Researcher: The target is a DUF86 domain-containing protein from Flavobacteriales.

Target sequence: MKHNLGNLERINHILDAIEKIEIITENISMETFNSNMEKYLSVERLLEIIGEAANHISEEVLYDEDNSTPWKLIIGLRNILSHEYFRVDSKTIYQLATKDIVPLKKEILRIKNKLENN

Starting nanobody, numbered sequentially along the chain: EVQLLESGGGLVQPGGSLRLSCAASGFTDYILIMSWVRQAPGKGPEWVSGISHDGSSTYYADSVKGRFTISRDNSKNTLYLQMNSLRAEDTAVYYCAKGLKFYSSFLEIYRGQGTLVTVSS

Predicted structure:
């Protein structure tokens, strides 16, 4: 019960970060994104926040079903962005932010709805 | 320290074959996969193929599927790319890389120095 309240808070942090990424990248071309340091650094930080929040959600909530969401990879992304961010190019960040975020959002909404209905 | 050393590049005729090797050393998180990434002159990097840490899963870009085979020998900590039916458009510097495969993206973290493959008559 107490873990579910803390877990829900972390889930909401993830969703908030995703929604901010969506706002930043709305109708943006890769060329415009790559030339805008404010945008790509902000998206990098938001991706790091997603992984950090996921790292603090209990395993019973993250692995509640046999599902395809790669939570270990999402947490690993945070570690890379925290310690190796200079190795990650803006083209890759753009693809993560515009393509890979879509299935992640769907899964986090599923988990959120489950916790709120129980 | 992670080190990746590619070898096996060279000049080959169209339709020919070539085998690239990558000697890997250093500890990394087991969630990272080994990959081949290539860069043709005047183009951006293109992810070619990847293989999971234990070798149980292999992945290929559509452009090379059916012609290239990735493998690894964990006893030698070595990654291979067997390239068959080579075409002029396969000409590129080929890099051994290590990183995350996240849905549709490969997040490259480590990359070697590269080995040049030239496919030409």
């Amino acid at each position: 019960m107490k873990h579910n309240l803390g877990n829900l808070e972390r889930i909401n942090h993830i969703l908030d970060a995703i929604e901010k990424i969506e706002i930043i990248t709305e109708n943006i071309s890769m060329e415009t994104f790559n030339s805008n340091m404010e945008k790509y650094l902000s998206v990098e930080r938001l991706l790091e926040i997603i992984g950090e929040a996921a790292n603090h959600i209990s395993e019973e909530v993250l692995y509640d079903e046999d599902n395809s969401t790669p939570w270990k990879l999402i947490i690993g992304l945070r570690n890379i962005l925290s310690h190796e961010y200079f190795r990650v190019d803006s083209k890759t960040i753009y693809q993560l932010a515009t393509k890979d975020i879509v299935p992640l959002k769907k899964e986090i909404l599923r988990i959120k709805n489950k916790l709120e209905n129980n | 320290e992670v080190q990746l050393l590619e070898s096996g590049g060279g000049l080959v005729q169209p339709g020919g074959s070539l085998r690239l090797s990558c000697a890997a050393s250093g500890f990394t998180d087991y969630i990272l996969i080994m990959s081949w990434v290539r860069q043709a002159p005047g183009k951006g990097p293109e992810w070619v193929s990847g293989i999971s840490h234990d070798g149980s899963s292999t992945y290929y870009a559509d452009s090379v599927k059916g012609r290239f085979t990735i493998s690894r020998d964990n006893s030698k900590n070595t990654l291979y790319l067997q390239m068959n039916s080579l075409r002029a458009e396969d000409t590129a510097v080929y890099y051994c890389a290590k990183g995350l495969k996240f849905y549709s993206s490969f997040l490259e973290i480590y990359r070697g120095q590269g080995t040049l493959v030239t496919v030409s008559s």

Modeller: Every structure and outcome here is a computed prediction, not a laboratory measurement.

Researcher: What does S104N do, in the binder's CDR3 loop?

Modeller: It is predicted to be tolerated, with no real gain. Serine hydrogen-bonds to target D100 through both side chain and backbone. Asparagine keeps only the backbone bond and rests against target K99, while binder Y103 stops packing against D100. These effects may cancel, and the starting sequence remains the working design.

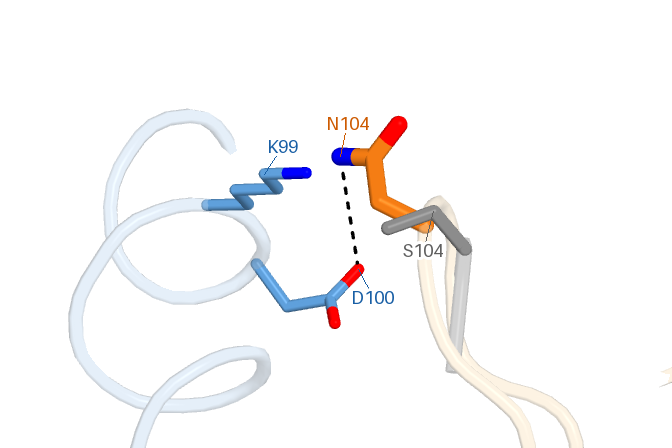
S104N beside target K99 and D100, with the old side chain gray, the new one orange and target residues blue. Dashes in these pictures mark polar contacts in a single prediction; the text goes by what most predictions agree on, which may be fewer bonds.

Researcher: And Y103M, one position earlier?

Modeller: The modelled interaction gets weaker. Tyrosine lies against target P70, D100 and P103, whereas the methionine candidate cannot be placed reliably, so its contacts are unknown. Tyrosine stays.

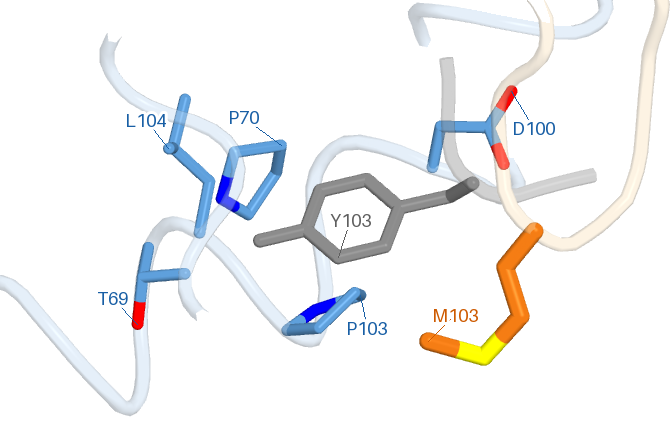
Y103M among target T69, P70, D100 and P103.

Researcher: How about Y103H at the same site?

Modeller: That is also expected to hurt. Histidine keeps an aromatic ring, though a smaller, more polar one, and no dependable binding arrangement emerges. A ring alone apparently cannot replace tyrosine in this version of the loop.

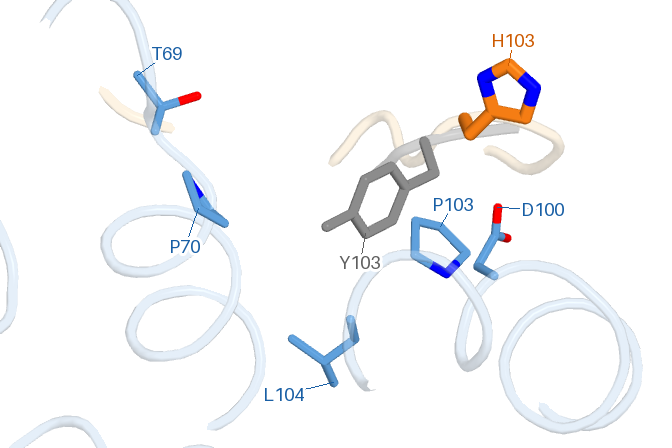
Y103H near target T69, P70, D100 and P103.

Researcher: Further along CDR3, what happens with L107S?

Modeller: It is predicted to be damaging. Leucine packs against target V88 and T92. The candidate's placement is uncertain, but a small, polar serine would probably leave that patch poorly covered.

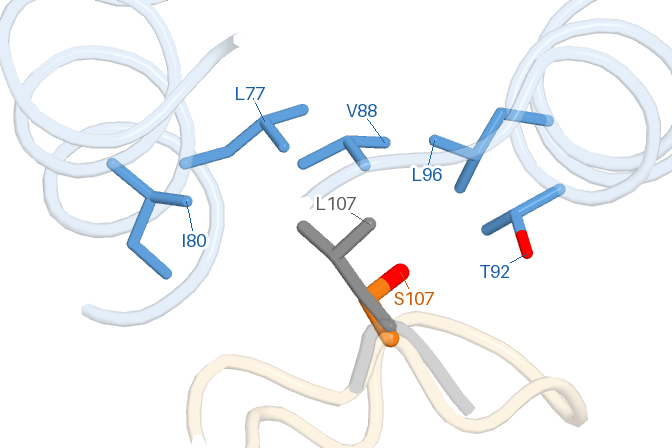
L107S overlaid on the earlier design's pose, with target L77, I80, V88, T92 and L96.

Researcher: What about S104F?

Modeller: The modelled interaction gets stronger, and this becomes the working design. Phenylalanine gives up serine's side-chain hydrogen bond to target D100, keeps the backbone bond, and lies across target K99, D100 and P103. Its neighbours adjust too: binder Y103 gains a backbone bond to D100, binder S105 meets target L96, and binder F102 trades target P70 for L77. The broader packing and extra backbone bond plausibly outweigh the lost hydroxyl.

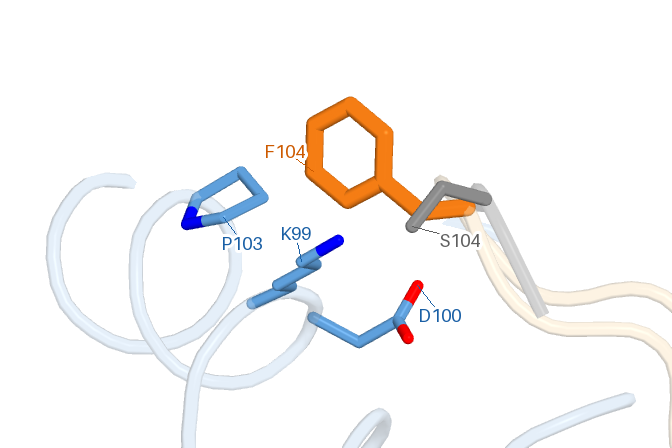
S104F alongside target K99, D100 and P103.

Researcher: With that in place, how does S105Y fare?

Modeller: It is expected to hurt badly. Serine touches target L96 and bonds to target D100 through backbone and side chain. Tyrosine yields no trustworthy complex. It also has a hydroxyl, but on a bulky ring that probably holds it too far out for the same bond.

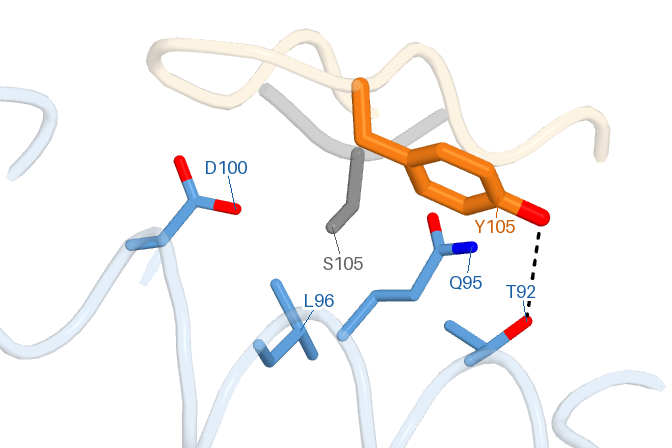
S105Y with target T92, Q95, L96 and D100.

Researcher: What does Y103Q do?

Modeller: It is predicted to be advantageous, so the working design now carries Y103Q+S104F. Tyrosine, in the loop containing F104, hydrogen-bonds to target T69 and packs against target T69, P70, D100 and P103. Glutamine retains only the backbone bond to D100, so the contacts don't explain the gain. The methionine and histidine candidates have serine at binder position 104, which prevents a direct comparison with them.

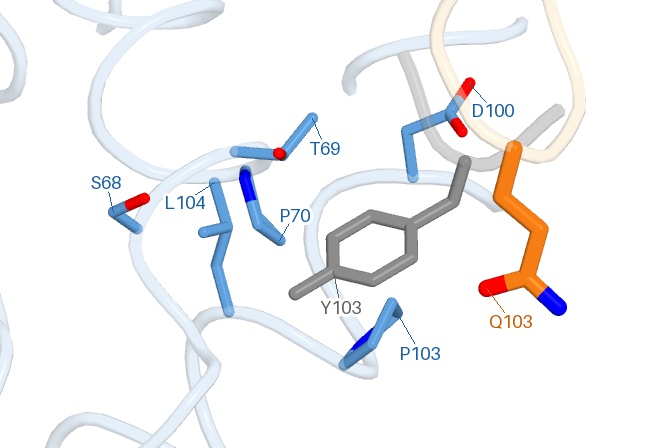
Y103Q amid target T69, P70, D100 and P103.

Researcher: And F102P, also in CDR3?

Modeller: The modelled interaction gets much weaker. Phenylalanine contacts target L73, I74, L77, L96 and D100, a mostly hydrophobic helical surface. The proline candidate has no reliable placement. Proline removes the aromatic ring and constrains the backbone, and either could matter.

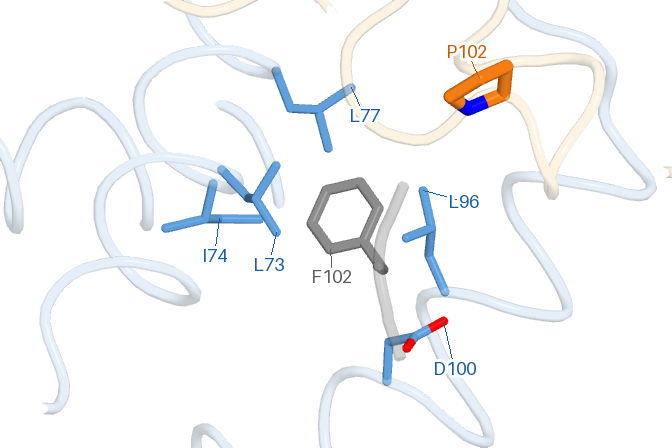
F102P superimposed on the earlier design's pose, with target L73, I74, L77, L96 and D100.

Researcher: What if the change is F102I?

Modeller: That too is predicted to be severely damaging, again without a credible bound structure. Isoleucine is hydrophobic, so greasiness alone seems insufficient. Both results suggest that this leucine-rich patch suits the reach and flat shape of phenylalanine, which stays.

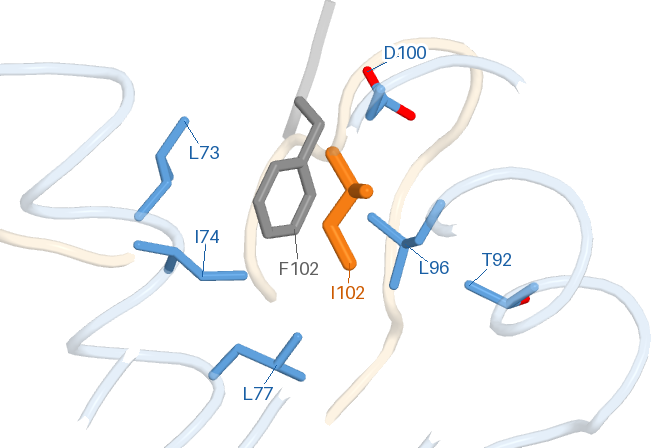
F102I laid over the earlier design's pose, among target L73, I74, L77 and L96.

Researcher: How does F104R compare with the working design?

Modeller: It is expected to hurt a great deal. Phenylalanine here rests against target K99 and D100 and makes a backbone bond to the latter. Arginine might in principle pair with the aspartate, but it would also bring positive charge near the lysine. With the binder's position unresolved, repulsion is only a possible explanation.

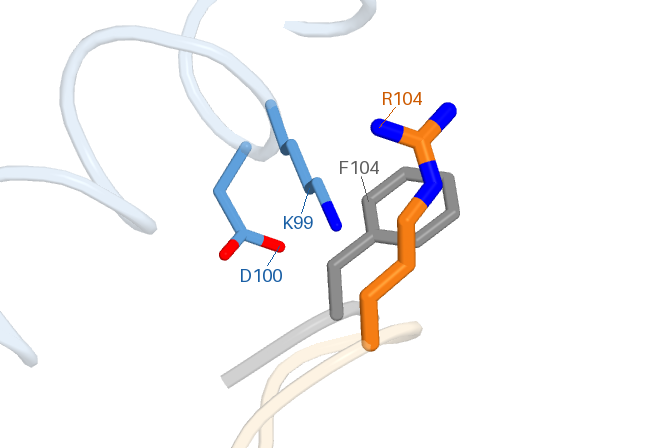
F104R overlaid on the earlier design's pose, beside target K99 and D100.

Researcher: What about I109F, toward the end of CDR3?

Modeller: The predicted interaction is far weaker. Isoleucine packs against target I80, and phenylalanine gives no convincing arrangement. The larger, rigid ring may not fit the space available.

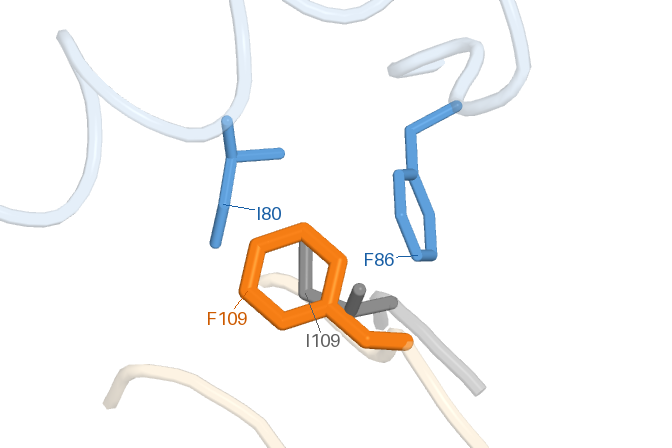
I109F next to target I80 and F86.

Researcher: And L100V, near the start of that loop?

Modeller: It is predicted to be tolerated, without an advantage, so leucine stays. Leucine spans target L73, L77 and I80, while the shorter valine reaches only L73. The binder's CDR1 loop may compensate: its I31 picks up target G76 and I80, and its L32 also meets I80.

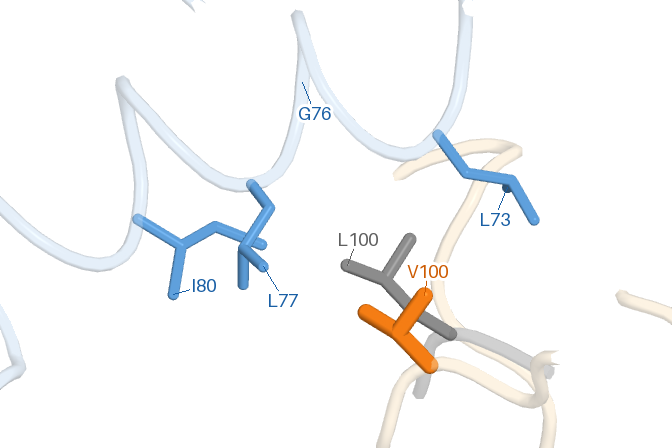
L100V with target L73, G76, L77 and I80.

Researcher: What comes of L107F?

Modeller: A large loss in modelled binding. Leucine sits against target V88 and T92, and the phenylalanine candidate cannot be positioned with confidence. Since serine is also unfavorable here, albeit in the starting loop, the site seems to prefer a medium-sized aliphatic side chain.

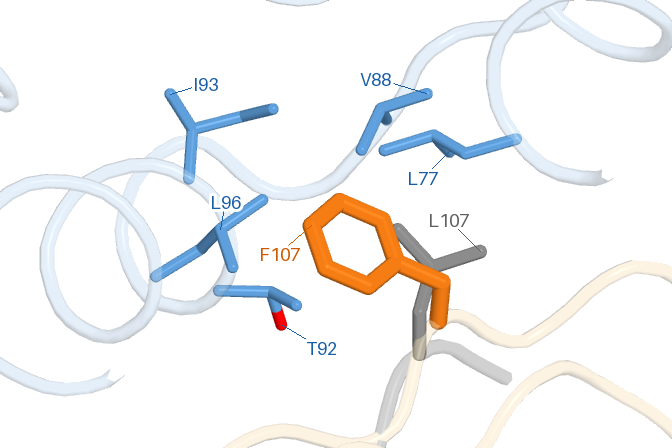
L107F among target L77, V88, T92, I93 and L96.

Researcher: How does K101I, in the same loop, turn out?

Modeller: It is expected to hurt. Lysine and isoleucine both just graze target L73. Elsewhere, binder Y110 gains a hydrogen bond to target E84 and contact with target R87, while binder F102 loses target L77. The cost may be indirect, through a shift in how the loop sits, and the added contacts apparently don't repay it.

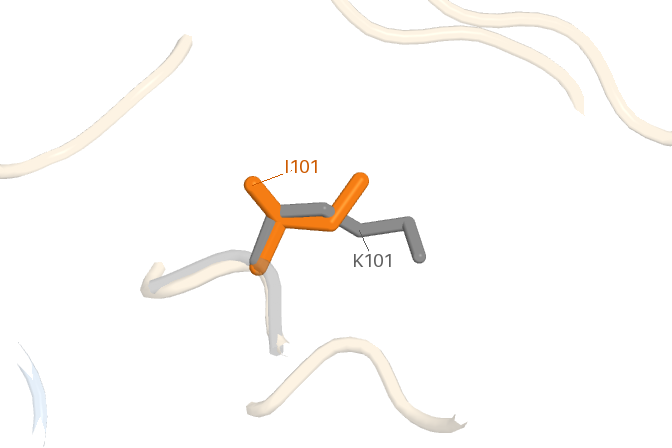
K101I, with no target residue near enough to be drawn.

Researcher: What does F104K give?

Modeller: A much weaker modelled interaction. Phenylalanine's packing against target K99 and D100 gives way to an uncertain placement. Lysine and arginine both fare poorly, which fits the idea that an uncharged ring suits the surface beside K99 better than a flexible, positive side chain.

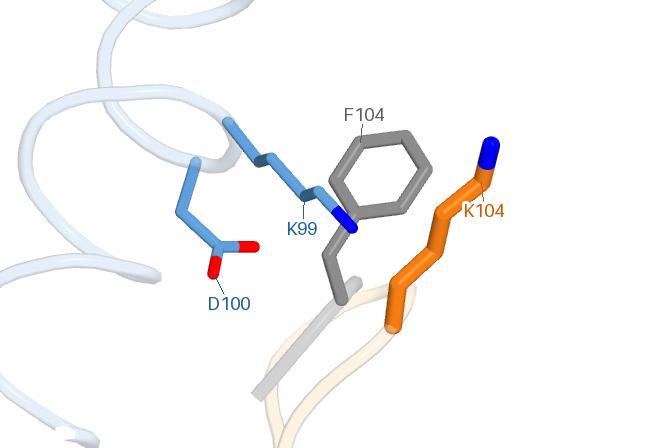
F104K superimposed on the earlier design's pose, near target K99 and D100.

Researcher: And S105F?

Modeller: It is predicted to be highly damaging, with no dependable structure to inspect. Serine bonds to target D100 through backbone and hydroxyl, and phenylalanine has no hydroxyl to offer. Together with the tyrosine result, this suggests a tight site suited to a small hydrogen-bond donor.

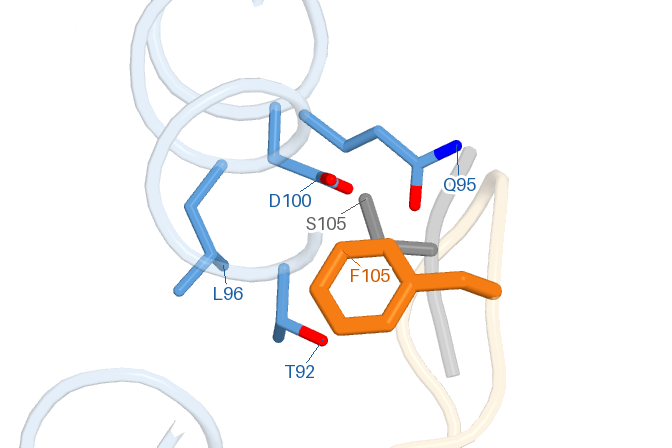
S105F beside target T92, Q95, L96 and D100.

Researcher: What happens with I109V?

Modeller: It is expected to help, and it joins the working design. Valine is one carbon smaller than isoleucine but keeps the contact with target I80, and binder L107 now reaches target F86. Less bulk may let the loop settle more comfortably, consistent with phenylalanine's poor result at position 109.

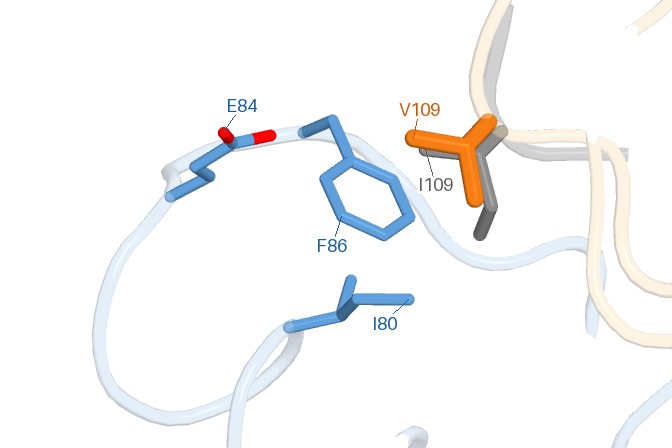
I109V near target I80, E84 and F86.

Researcher: How about L32F, in CDR1?

Modeller: The modelled interaction gets weaker, so leucine is kept. Either side chain only brushes target I80. Binder L107, however, gains contact with I80 and loses target F86, so the larger ring may act by nudging CDR3 out of its preferred position.

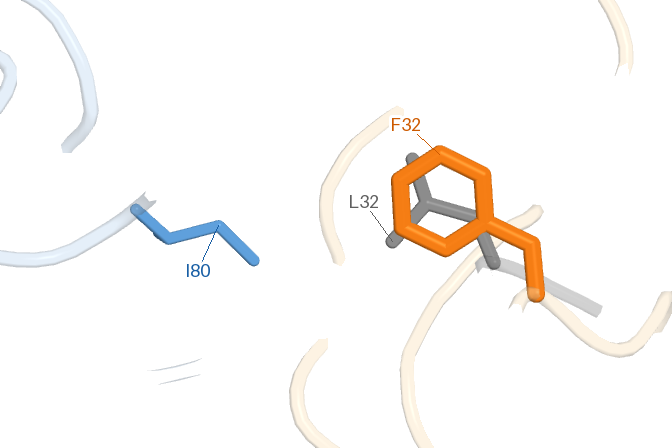
L32F alongside target I80.

Researcher: Which design is best overall?

Modeller: The one carrying Y103Q+S104F+I109V. Its predicted interaction is far stronger than the starting nanobody's, though confidence in the modelled interface is only moderate.

Its sequence: EVQLLESGGGLVQPGGSLRLSCAASGFTDYILIMSWVRQAPGKGPEWVSGISHDGSSTYYADSVKGRFTISRDNSKNTLYLQMNSLRAEDTAVYYCAKGLKFQFSFLEVYRGQGTLVTVSS

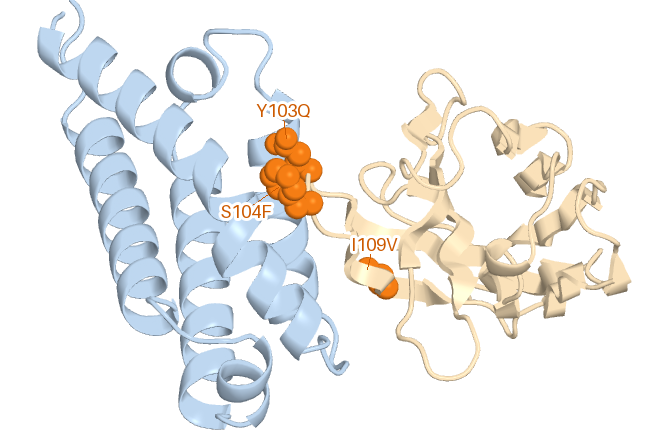
The whole final complex, with the target pale blue, the binder pale orange and the side chains of Y103Q+S104F+I109V as orange spheres.

Researcher: So what does this target want from a binder?

Modeller: The predictions favor a CDR3 that covers the target's hydrophobic helical surface and hydrogen-bonds to its D100. Binder F102 supplies an aromatic ring against target L73, I74, L77 and L96. It is supported by leucine or valine at binder position 100, and by binder I31 against target K72 and L73.

Binder positions 103 to 105 all make backbone bonds to target D100. The favored combination is glutamine at 103, an uncharged aromatic ring at 104 and a small hydroxyl-bearing serine at 105. Toward target I80, F86 and V88, modest aliphatic side chains do best: leucine at binder 107 and valine at 109.

On the binder, the predictions argue against proline or isoleucine at 102, positive charge at 104, serine at 107, and aromatic bulk at 105, 107 or 109. They also favor keeping binder K101 and L32, which hardly meet the target but may help position the residues that do.